Q: The target is a bacterial 4a-hydroxytetrahydrobiopterin dehydratase: MPNRLTEAQIHQHMRNLPGWTTDGQSLFYVQTFEDFVDAIAFVNQLIEPAEELGHHPDITIQYNRVSLQLTTHDAQGLTHLDFQLAHKILQL

The starting binder is a nanobody: QVQLQESGGGLVQAGGSLRLSCVASGRDISDYPMVWFRQAPGKERKFVAAIGKRNKLYAESVKGRFTISRDNAKNTVHLQMNSLKPEDTAVYYCHSTDDDGEEEYWGKGTQVTVSS

Modelled complex:
């Protein structure tokens, strides 16, 4: 069971996570693409890192806008798994 | 040992353009996200642009004006900055991390000064 991160740990990790924001409980990422095809292509790219880690984002698609939310439900907050997945998503 | 070296900064009038380069050694940049940050005097470093394998991400303040790209054969990332404004004045840093974001690598920075 991954351990919930402290506020200080979260702050430190956020410094290296451009494009993501946090409320201390979840990580949020929003990107608007040129069209629906590009938005869906990005969502499909999420499959591999999410499956490799066994950790999955909440995904919302509004035409060309994709919103991601990461949290660790079992920890009722953020863990290293959330940040690991966020970093893998930046590598896409 | 990973090393990042920026170049291409300078003094430019508002509305002008600059092209920054970041040469990496000690790792193949094609396998890692590469990021530009900037830091104005007395302020925290702020995100500018990032490039992954297929995707690019920009801060809202630079969308449409800046373009990030890379040349994997030269292990180099570029930031093309057009329509420069005085608020773009900052030291620009090239940044990368290891796979899980725990190790940070920063260049020494290159100064960009935009005069009105």

Where do they meet?

A: Numbered sequentially along each chain, without an antibody scheme, the binder's CDR2 residues K53 to N55 pair backbone to backbone with the target's C-terminal end, Q91 and L92. Binder K56 and L57 meet a target strand at Q31 and Y29. Binder V35, F37 and F47 gather around the target's loop residue P18, while binder P33 and E104 reach target helices. Every structure and outcome here is a computed prediction, and none is a laboratory measurement.

Q: What does the first step, E104K, do?

A: Binder E104, in CDR3, rests against target N16 and hydrogen-bonds to it. Reversing its charge is predicted to be deleterious, and the binder can no longer be placed reliably. Lysine cannot accept a hydrogen bond and its charge may suit this spot poorly, though both explanations are inferences.

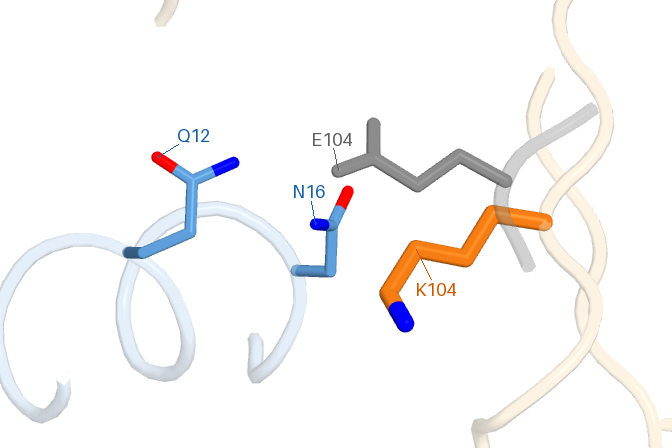
E104K near target Q12 and N16, with the old side chain gray, the new one orange and target residues blue. The close-ups each come from a single predicted structure, whose polar contacts are dashed; the text goes by what most predictions agree on, which may be fewer bonds.

Q: What about V35L?

A: V35, in the binder's CDR1, lies against target P18. Leucine is predicted to be neutral. It meets the same proline, so either aliphatic side chain seems adequate. Neutral substitutions, like deleterious ones, are not carried forward.

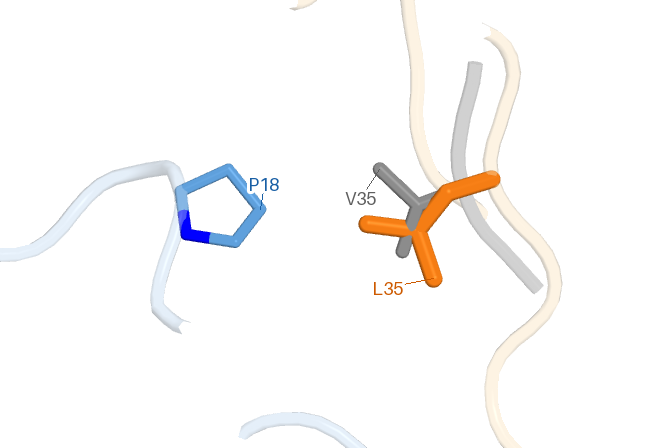
V35L beside target P18.

Q: And E102H, in CDR3?

A: Binder E102 only grazes target H13 and H80. This substitution is predicted to be neutral too. Histidine finds no lasting contact, and there was probably little to lose.

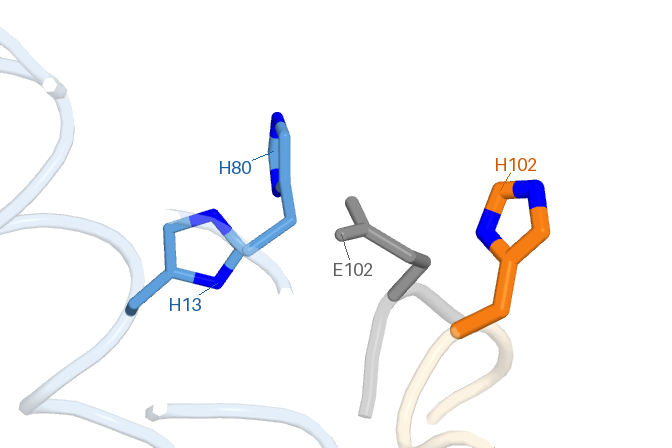
E102H with target H13 and H80.

Q: How does N55K fare?

A: Binder N55 pairs its backbone with target L92 and also hydrogen-bonds to that backbone through its side chain. Lysine is predicted to be deleterious, leaving no dependable binding arrangement. A long, charged chain probably cannot reproduce the short amide's fit.

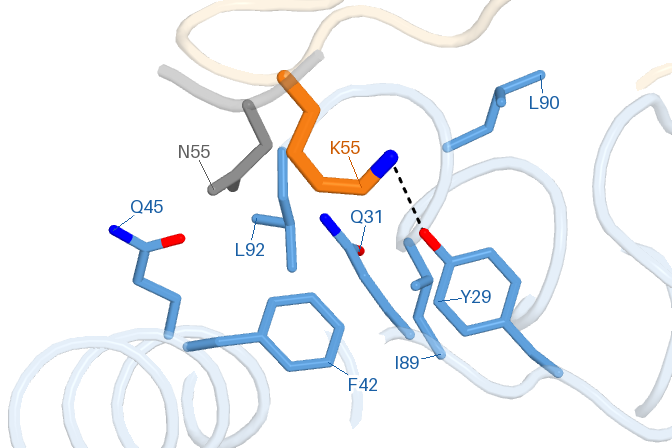
N55K among target Y29, Q31, F42, Q45 and L92.

Q: What happens with G101L?

A: G101, in the binder's CDR3, brushes target N16 and H87. The change is predicted to be neutral. Leucine settles against target F83 and H87, and H87 also gains packing from binder P33 and a hydrogen bond from binder T97. The contacts do not explain why this brings no advantage.

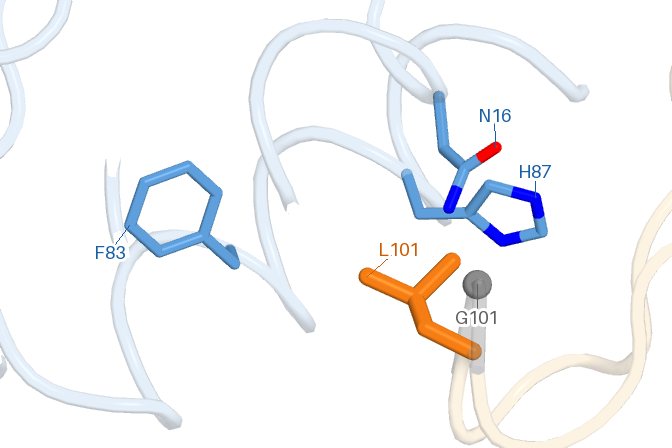
G101L with target N16, F83 and H87.

Q: Back at position 55, what about N55Y?

A: The binder again gives up the asparagine that bonds to target L92. Tyrosine is predicted to be strongly deleterious, and no trustworthy placement emerges. Taken with lysine, this suggests that the position has little room for a large side chain.

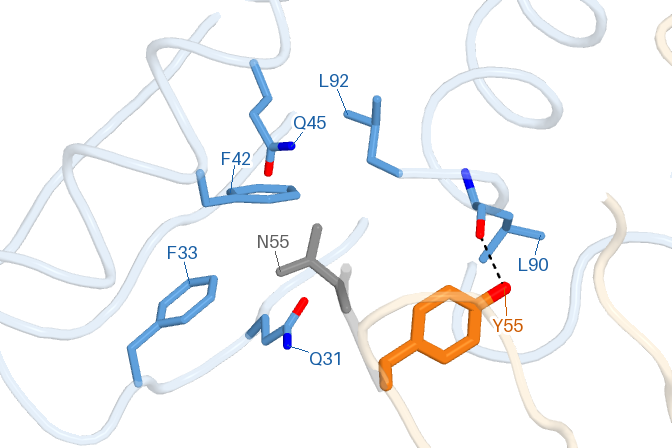
N55Y among target Q31, F33, F42, Q45 and L92.

Q: And next door, R54K?

A: Binder R54 holds target L92 through a backbone hydrogen bond. Lysine is predicted to be neutral. The bond persists, and binder N55 comes to rest on target F42. A main-chain contact plausibly cares little which basic side chain is present.

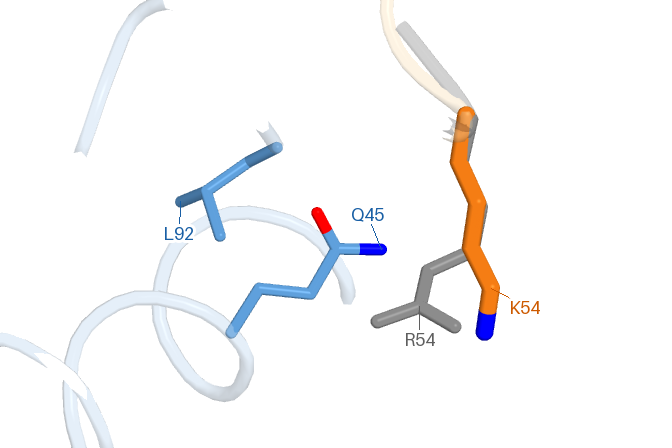
R54K with target Q45 and L92.

Q: What does G52M do?

A: G52, in the binder's CDR2, sits in faint contact with target L90, Q91 and L92. Adding methionine is predicted to be deleterious. It presses on L90, but binder K53 loses its backbone bond to target Q91. The added bulk may push the paired backbones apart.

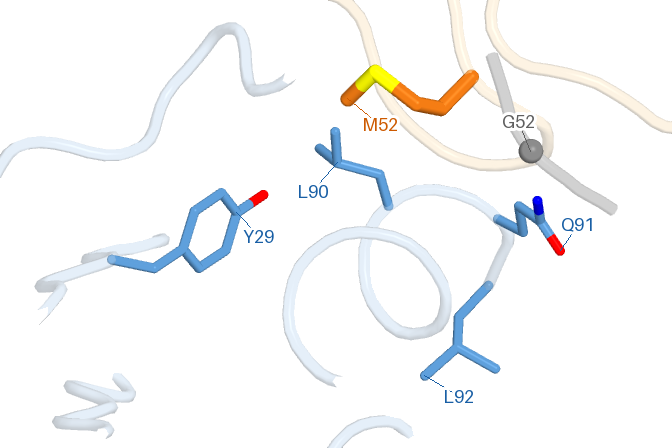
G52M with target Y29, L90, Q91 and L92.

Q: How about L57F?

A: Binder L57 leans on Y29 in the target's strand. Phenylalanine is predicted to be strongly deleterious, and the binder's position becomes uncertain. Both residues are hydrophobic, so the likely problem is shape: a broad, rigid ring may not fit where leucine does.

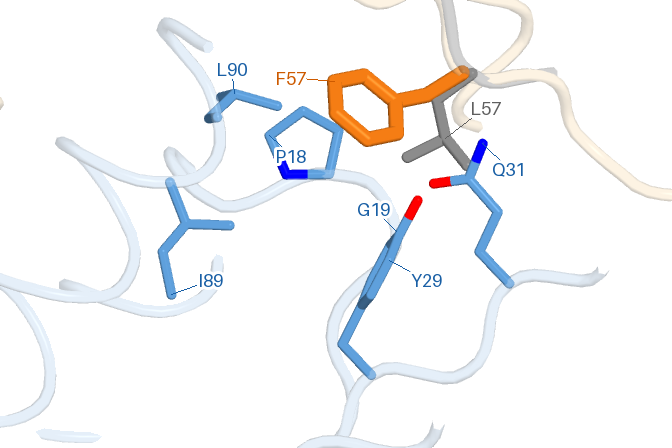
L57F among target P18, G19, Y29, Q31 and L90.

Q: What comes of K53R?

A: Binder K53 pairs through its backbone with target Q91 and L92. Arginine is predicted to be beneficial, and this variant replaces the starting design as the running best. R53 keeps only the Q91 bond, while binder N55 gains a hydrogen bond to target Y29 and packing against F42. The benefit may be indirect, through a better seating of CDR2, although the F42 contact also appears with the neutral R54K.

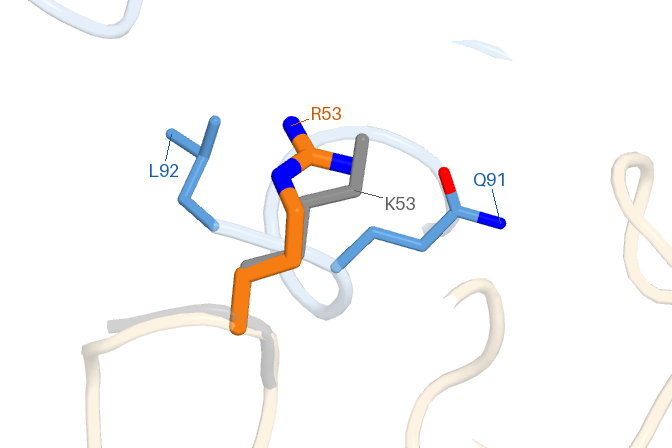
K53R with target Q91 and L92.

Q: On that background, what does E102L do?

A: Binder E102 still just skims target H13 and H80. The substitution is predicted to be neutral and is set aside. Leucine only brushes H13, probably too lightly to bury much surface.

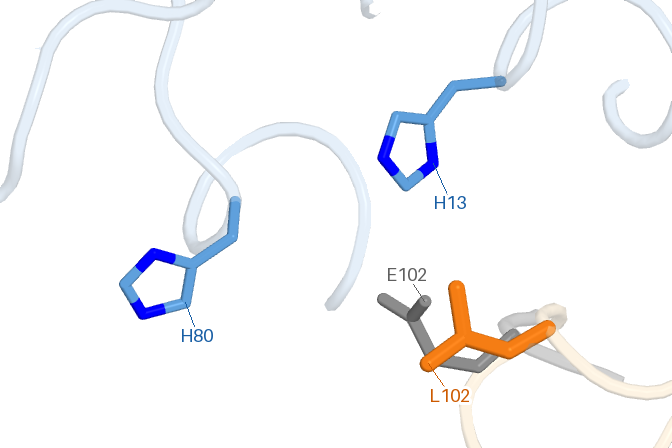
E102L with target H13 and H80.

Q: And P33F, in CDR1?

A: Binder P33 sits against target L90 and Q91. Phenylalanine is predicted to be neutral. It keeps those contacts and reaches target P18, but binder V35 leaves P18, binder N55 leaves target F42, and binder K56 loses its backbone bond to target Q31. The ring's gains seem to be offset by what it displaces.

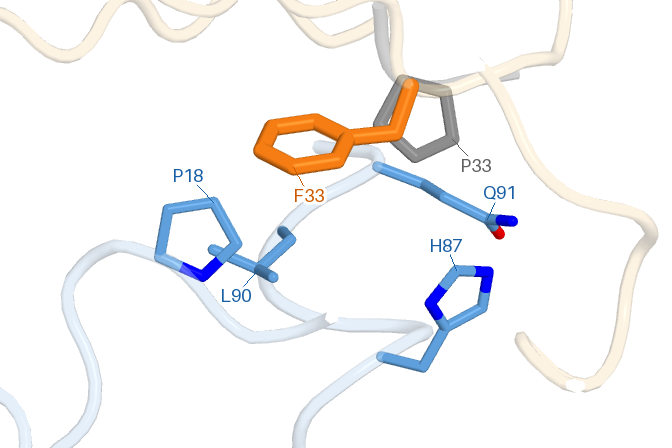
P33F with target P18, H87, L90 and Q91.

Q: What about P33L?

A: This replaces the same proline against target L90 and Q91. It is predicted to be beneficial and joins K53R in the running best. L33 lies across target H87 and L90, about a helical turn apart, although binder V35 loses contact with target P18 and binder L57 with target Q31. Leucine may fit the helix face while sparing the N55 and K56 contacts that phenylalanine disturbs.

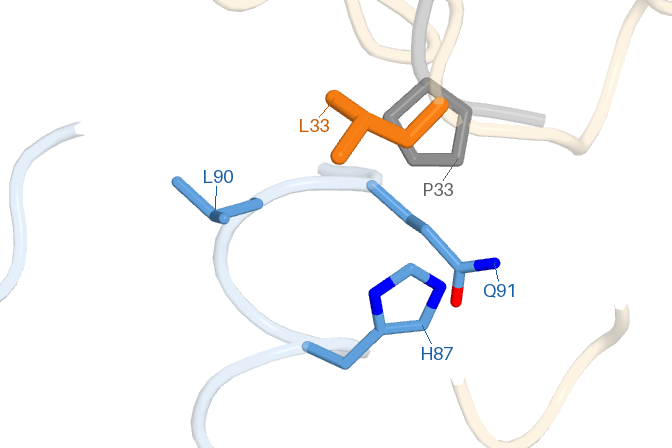
P33L with target H87, L90 and Q91.

Q: How does D31N turn out?

A: D31, in the binder's CDR1, has only a glancing contact with target Q91. Removing its charge is predicted to be neutral. Asparagine is just as peripheral, so the charge probably matters little here.

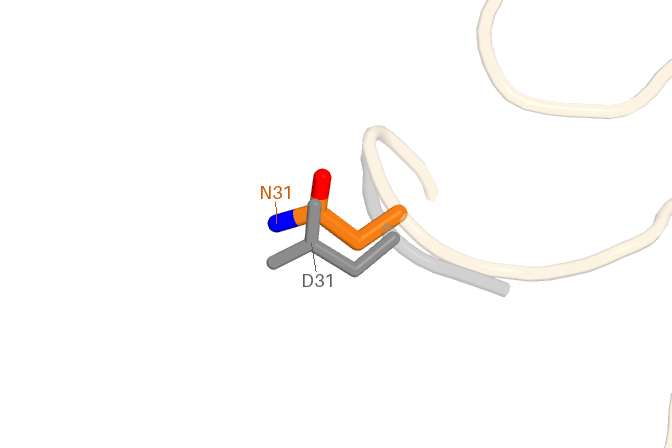
D31N, with no target residue close enough to be drawn.

Q: What about E102L and E103T together?

A: In the running best, neither CDR3 glutamate keeps a consistent contact with the target. The pair is predicted to be beneficial, and both substitutions are carried forward. L102 rests on target H13, while T103 stays unengaged. Target N16 gains a hydrogen bond from the backbone of binder G101 and loses the one from binder E104. A less acidic CDR3 may settle differently along this helix. Neither substitution can take the credit: E102L alone was neutral before P33L arrived, and E103T has no separate step.

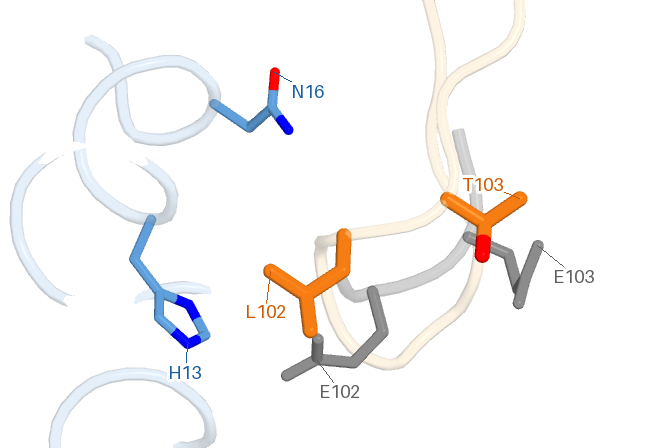
E102L and E103T with target H13 and N16.

Q: And R53Y combined with E104M?

A: Binder R53 bonds to the backbone of target Q91, and binder E104 lies against target N16. Together the substitutions are predicted to be strongly deleterious. Y53 pairs with target Q91 and L92 and leans on L92, while M104 still meets N16. Binder N55 loses its hydrogen bond to target Q31, bonding instead to Q45 and the L92 backbone and resting on L92. That shift may be costly, but the contacts do not explain so large a drop, and neither substitution is isolated.

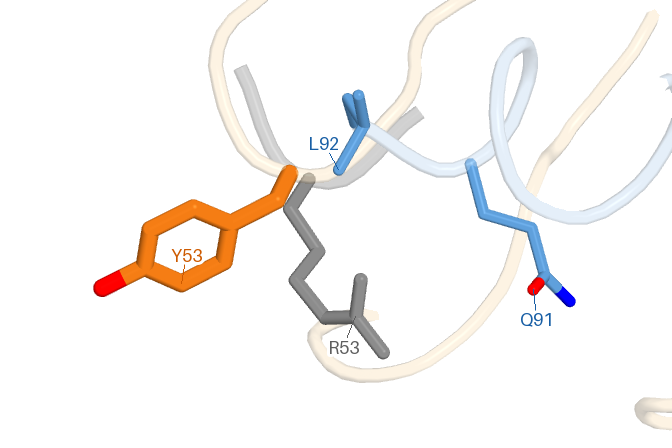
R53Y with target Q91 and L92.

Q: What does T97I do?

A: T97, in the binder's CDR3, sits against target N16. Isoleucine is predicted to be deleterious. It touches both N16 and H87 of the target, and binder E104 regains its bond to N16. However, the backbone bonds from binder K56 to target Q31 and from binder G101 to N16 disappear. The larger, nonpolar side chain may shift the binder enough to break them.

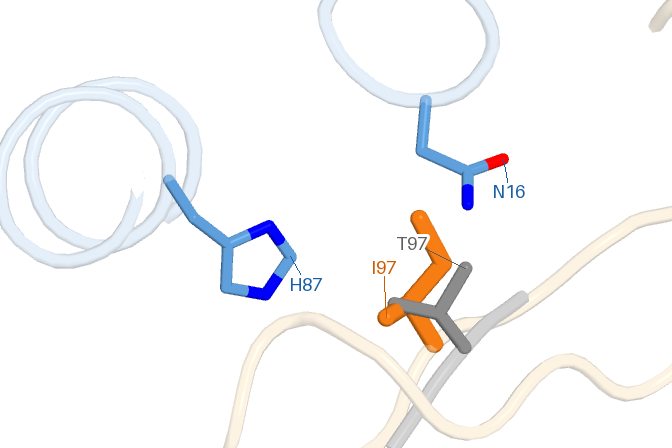
T97I with target N16 and H87.

Q: How do D31E and L33I fare as a pair?

A: Binder D31 grazes target Q91, and binder L33 spans target H87 and L90. This step is predicted to be deleterious. E31 makes no lasting contact, and I33 keeps only L90. Isoleucine branches closer to the backbone and may not reach across the helix, but D31E could also contribute.

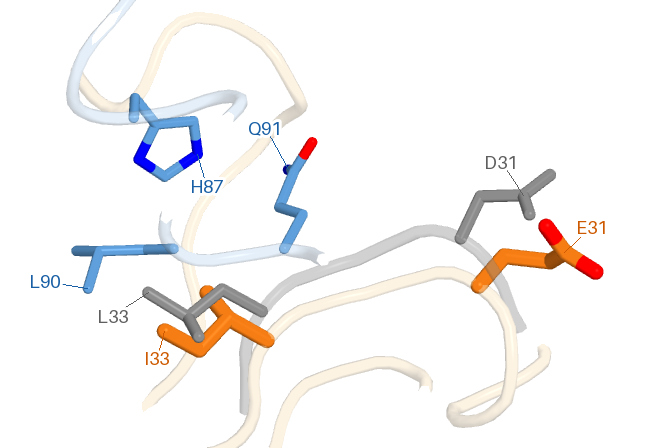
L33I and D31E with target H87, L90 and Q91.

Q: And R54T?

A: Binder R54 still pairs with the backbone of target L92. Threonine is predicted to be neutral, so arginine stays. The bond survives, as it does with lysine, suggesting that neither length nor charge matters much here.

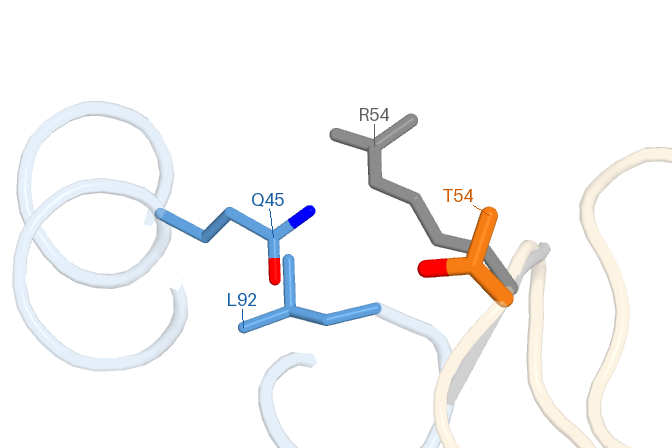
R54T with target Q45 and L92.

Q: Which design is the best overall?

A: It carries P33L, K53R, E102L and E103T. Together they are predicted to be strongly beneficial relative to the start, with moderate confidence in the modelled interface.

Its sequence is: QVQLQESGGGLVQAGGSLRLSCVASGRDISDYLMVWFRQAPGKERKFVAAIGRRNKLYAESVKGRFTISRDNAKNTVHLQMNSLKPEDTAVYYCHSTDDDGLTEYWGKGTQVTVSS

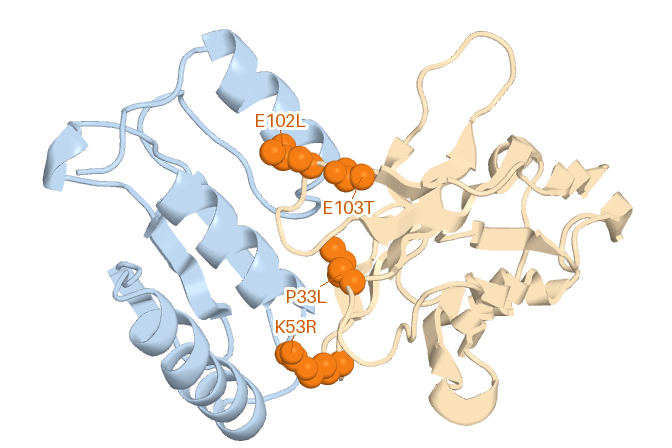
The whole final complex, with the target pale blue, the binder pale orange and side chains that differ from the start as orange spheres.

Q: What does this target want from a binder?

A: The predictions favor a CDR2 that pairs its backbone with the target, through binder positions 53 to 55 at Q91 and L92, and position 56 at Q31. Within that loop they favor glycine at 52, arginine at 53, leucine at 57, and a compact asparagine at 55 that bonds to target Q31 and rests on F42. Position 54 tolerates arginine, lysine or threonine.

Around this pairing, they favor well-fitted hydrophobic contacts: binder leucine 33 across target H87 and L90, binder F47 on target P18, and binder leucine 102 on target H13, accompanied by threonine 103. Target N16 is met by binder T97, E104 and the backbone of G101.

They disfavor added bulk at binder positions 52, 55, 57 and 97, lysine at 104, and the pairs R53Y with E104M and D31E with L33I. Extra contacts alone are a poor guide to predicted binding, especially when they cost existing backbone hydrogen bonds.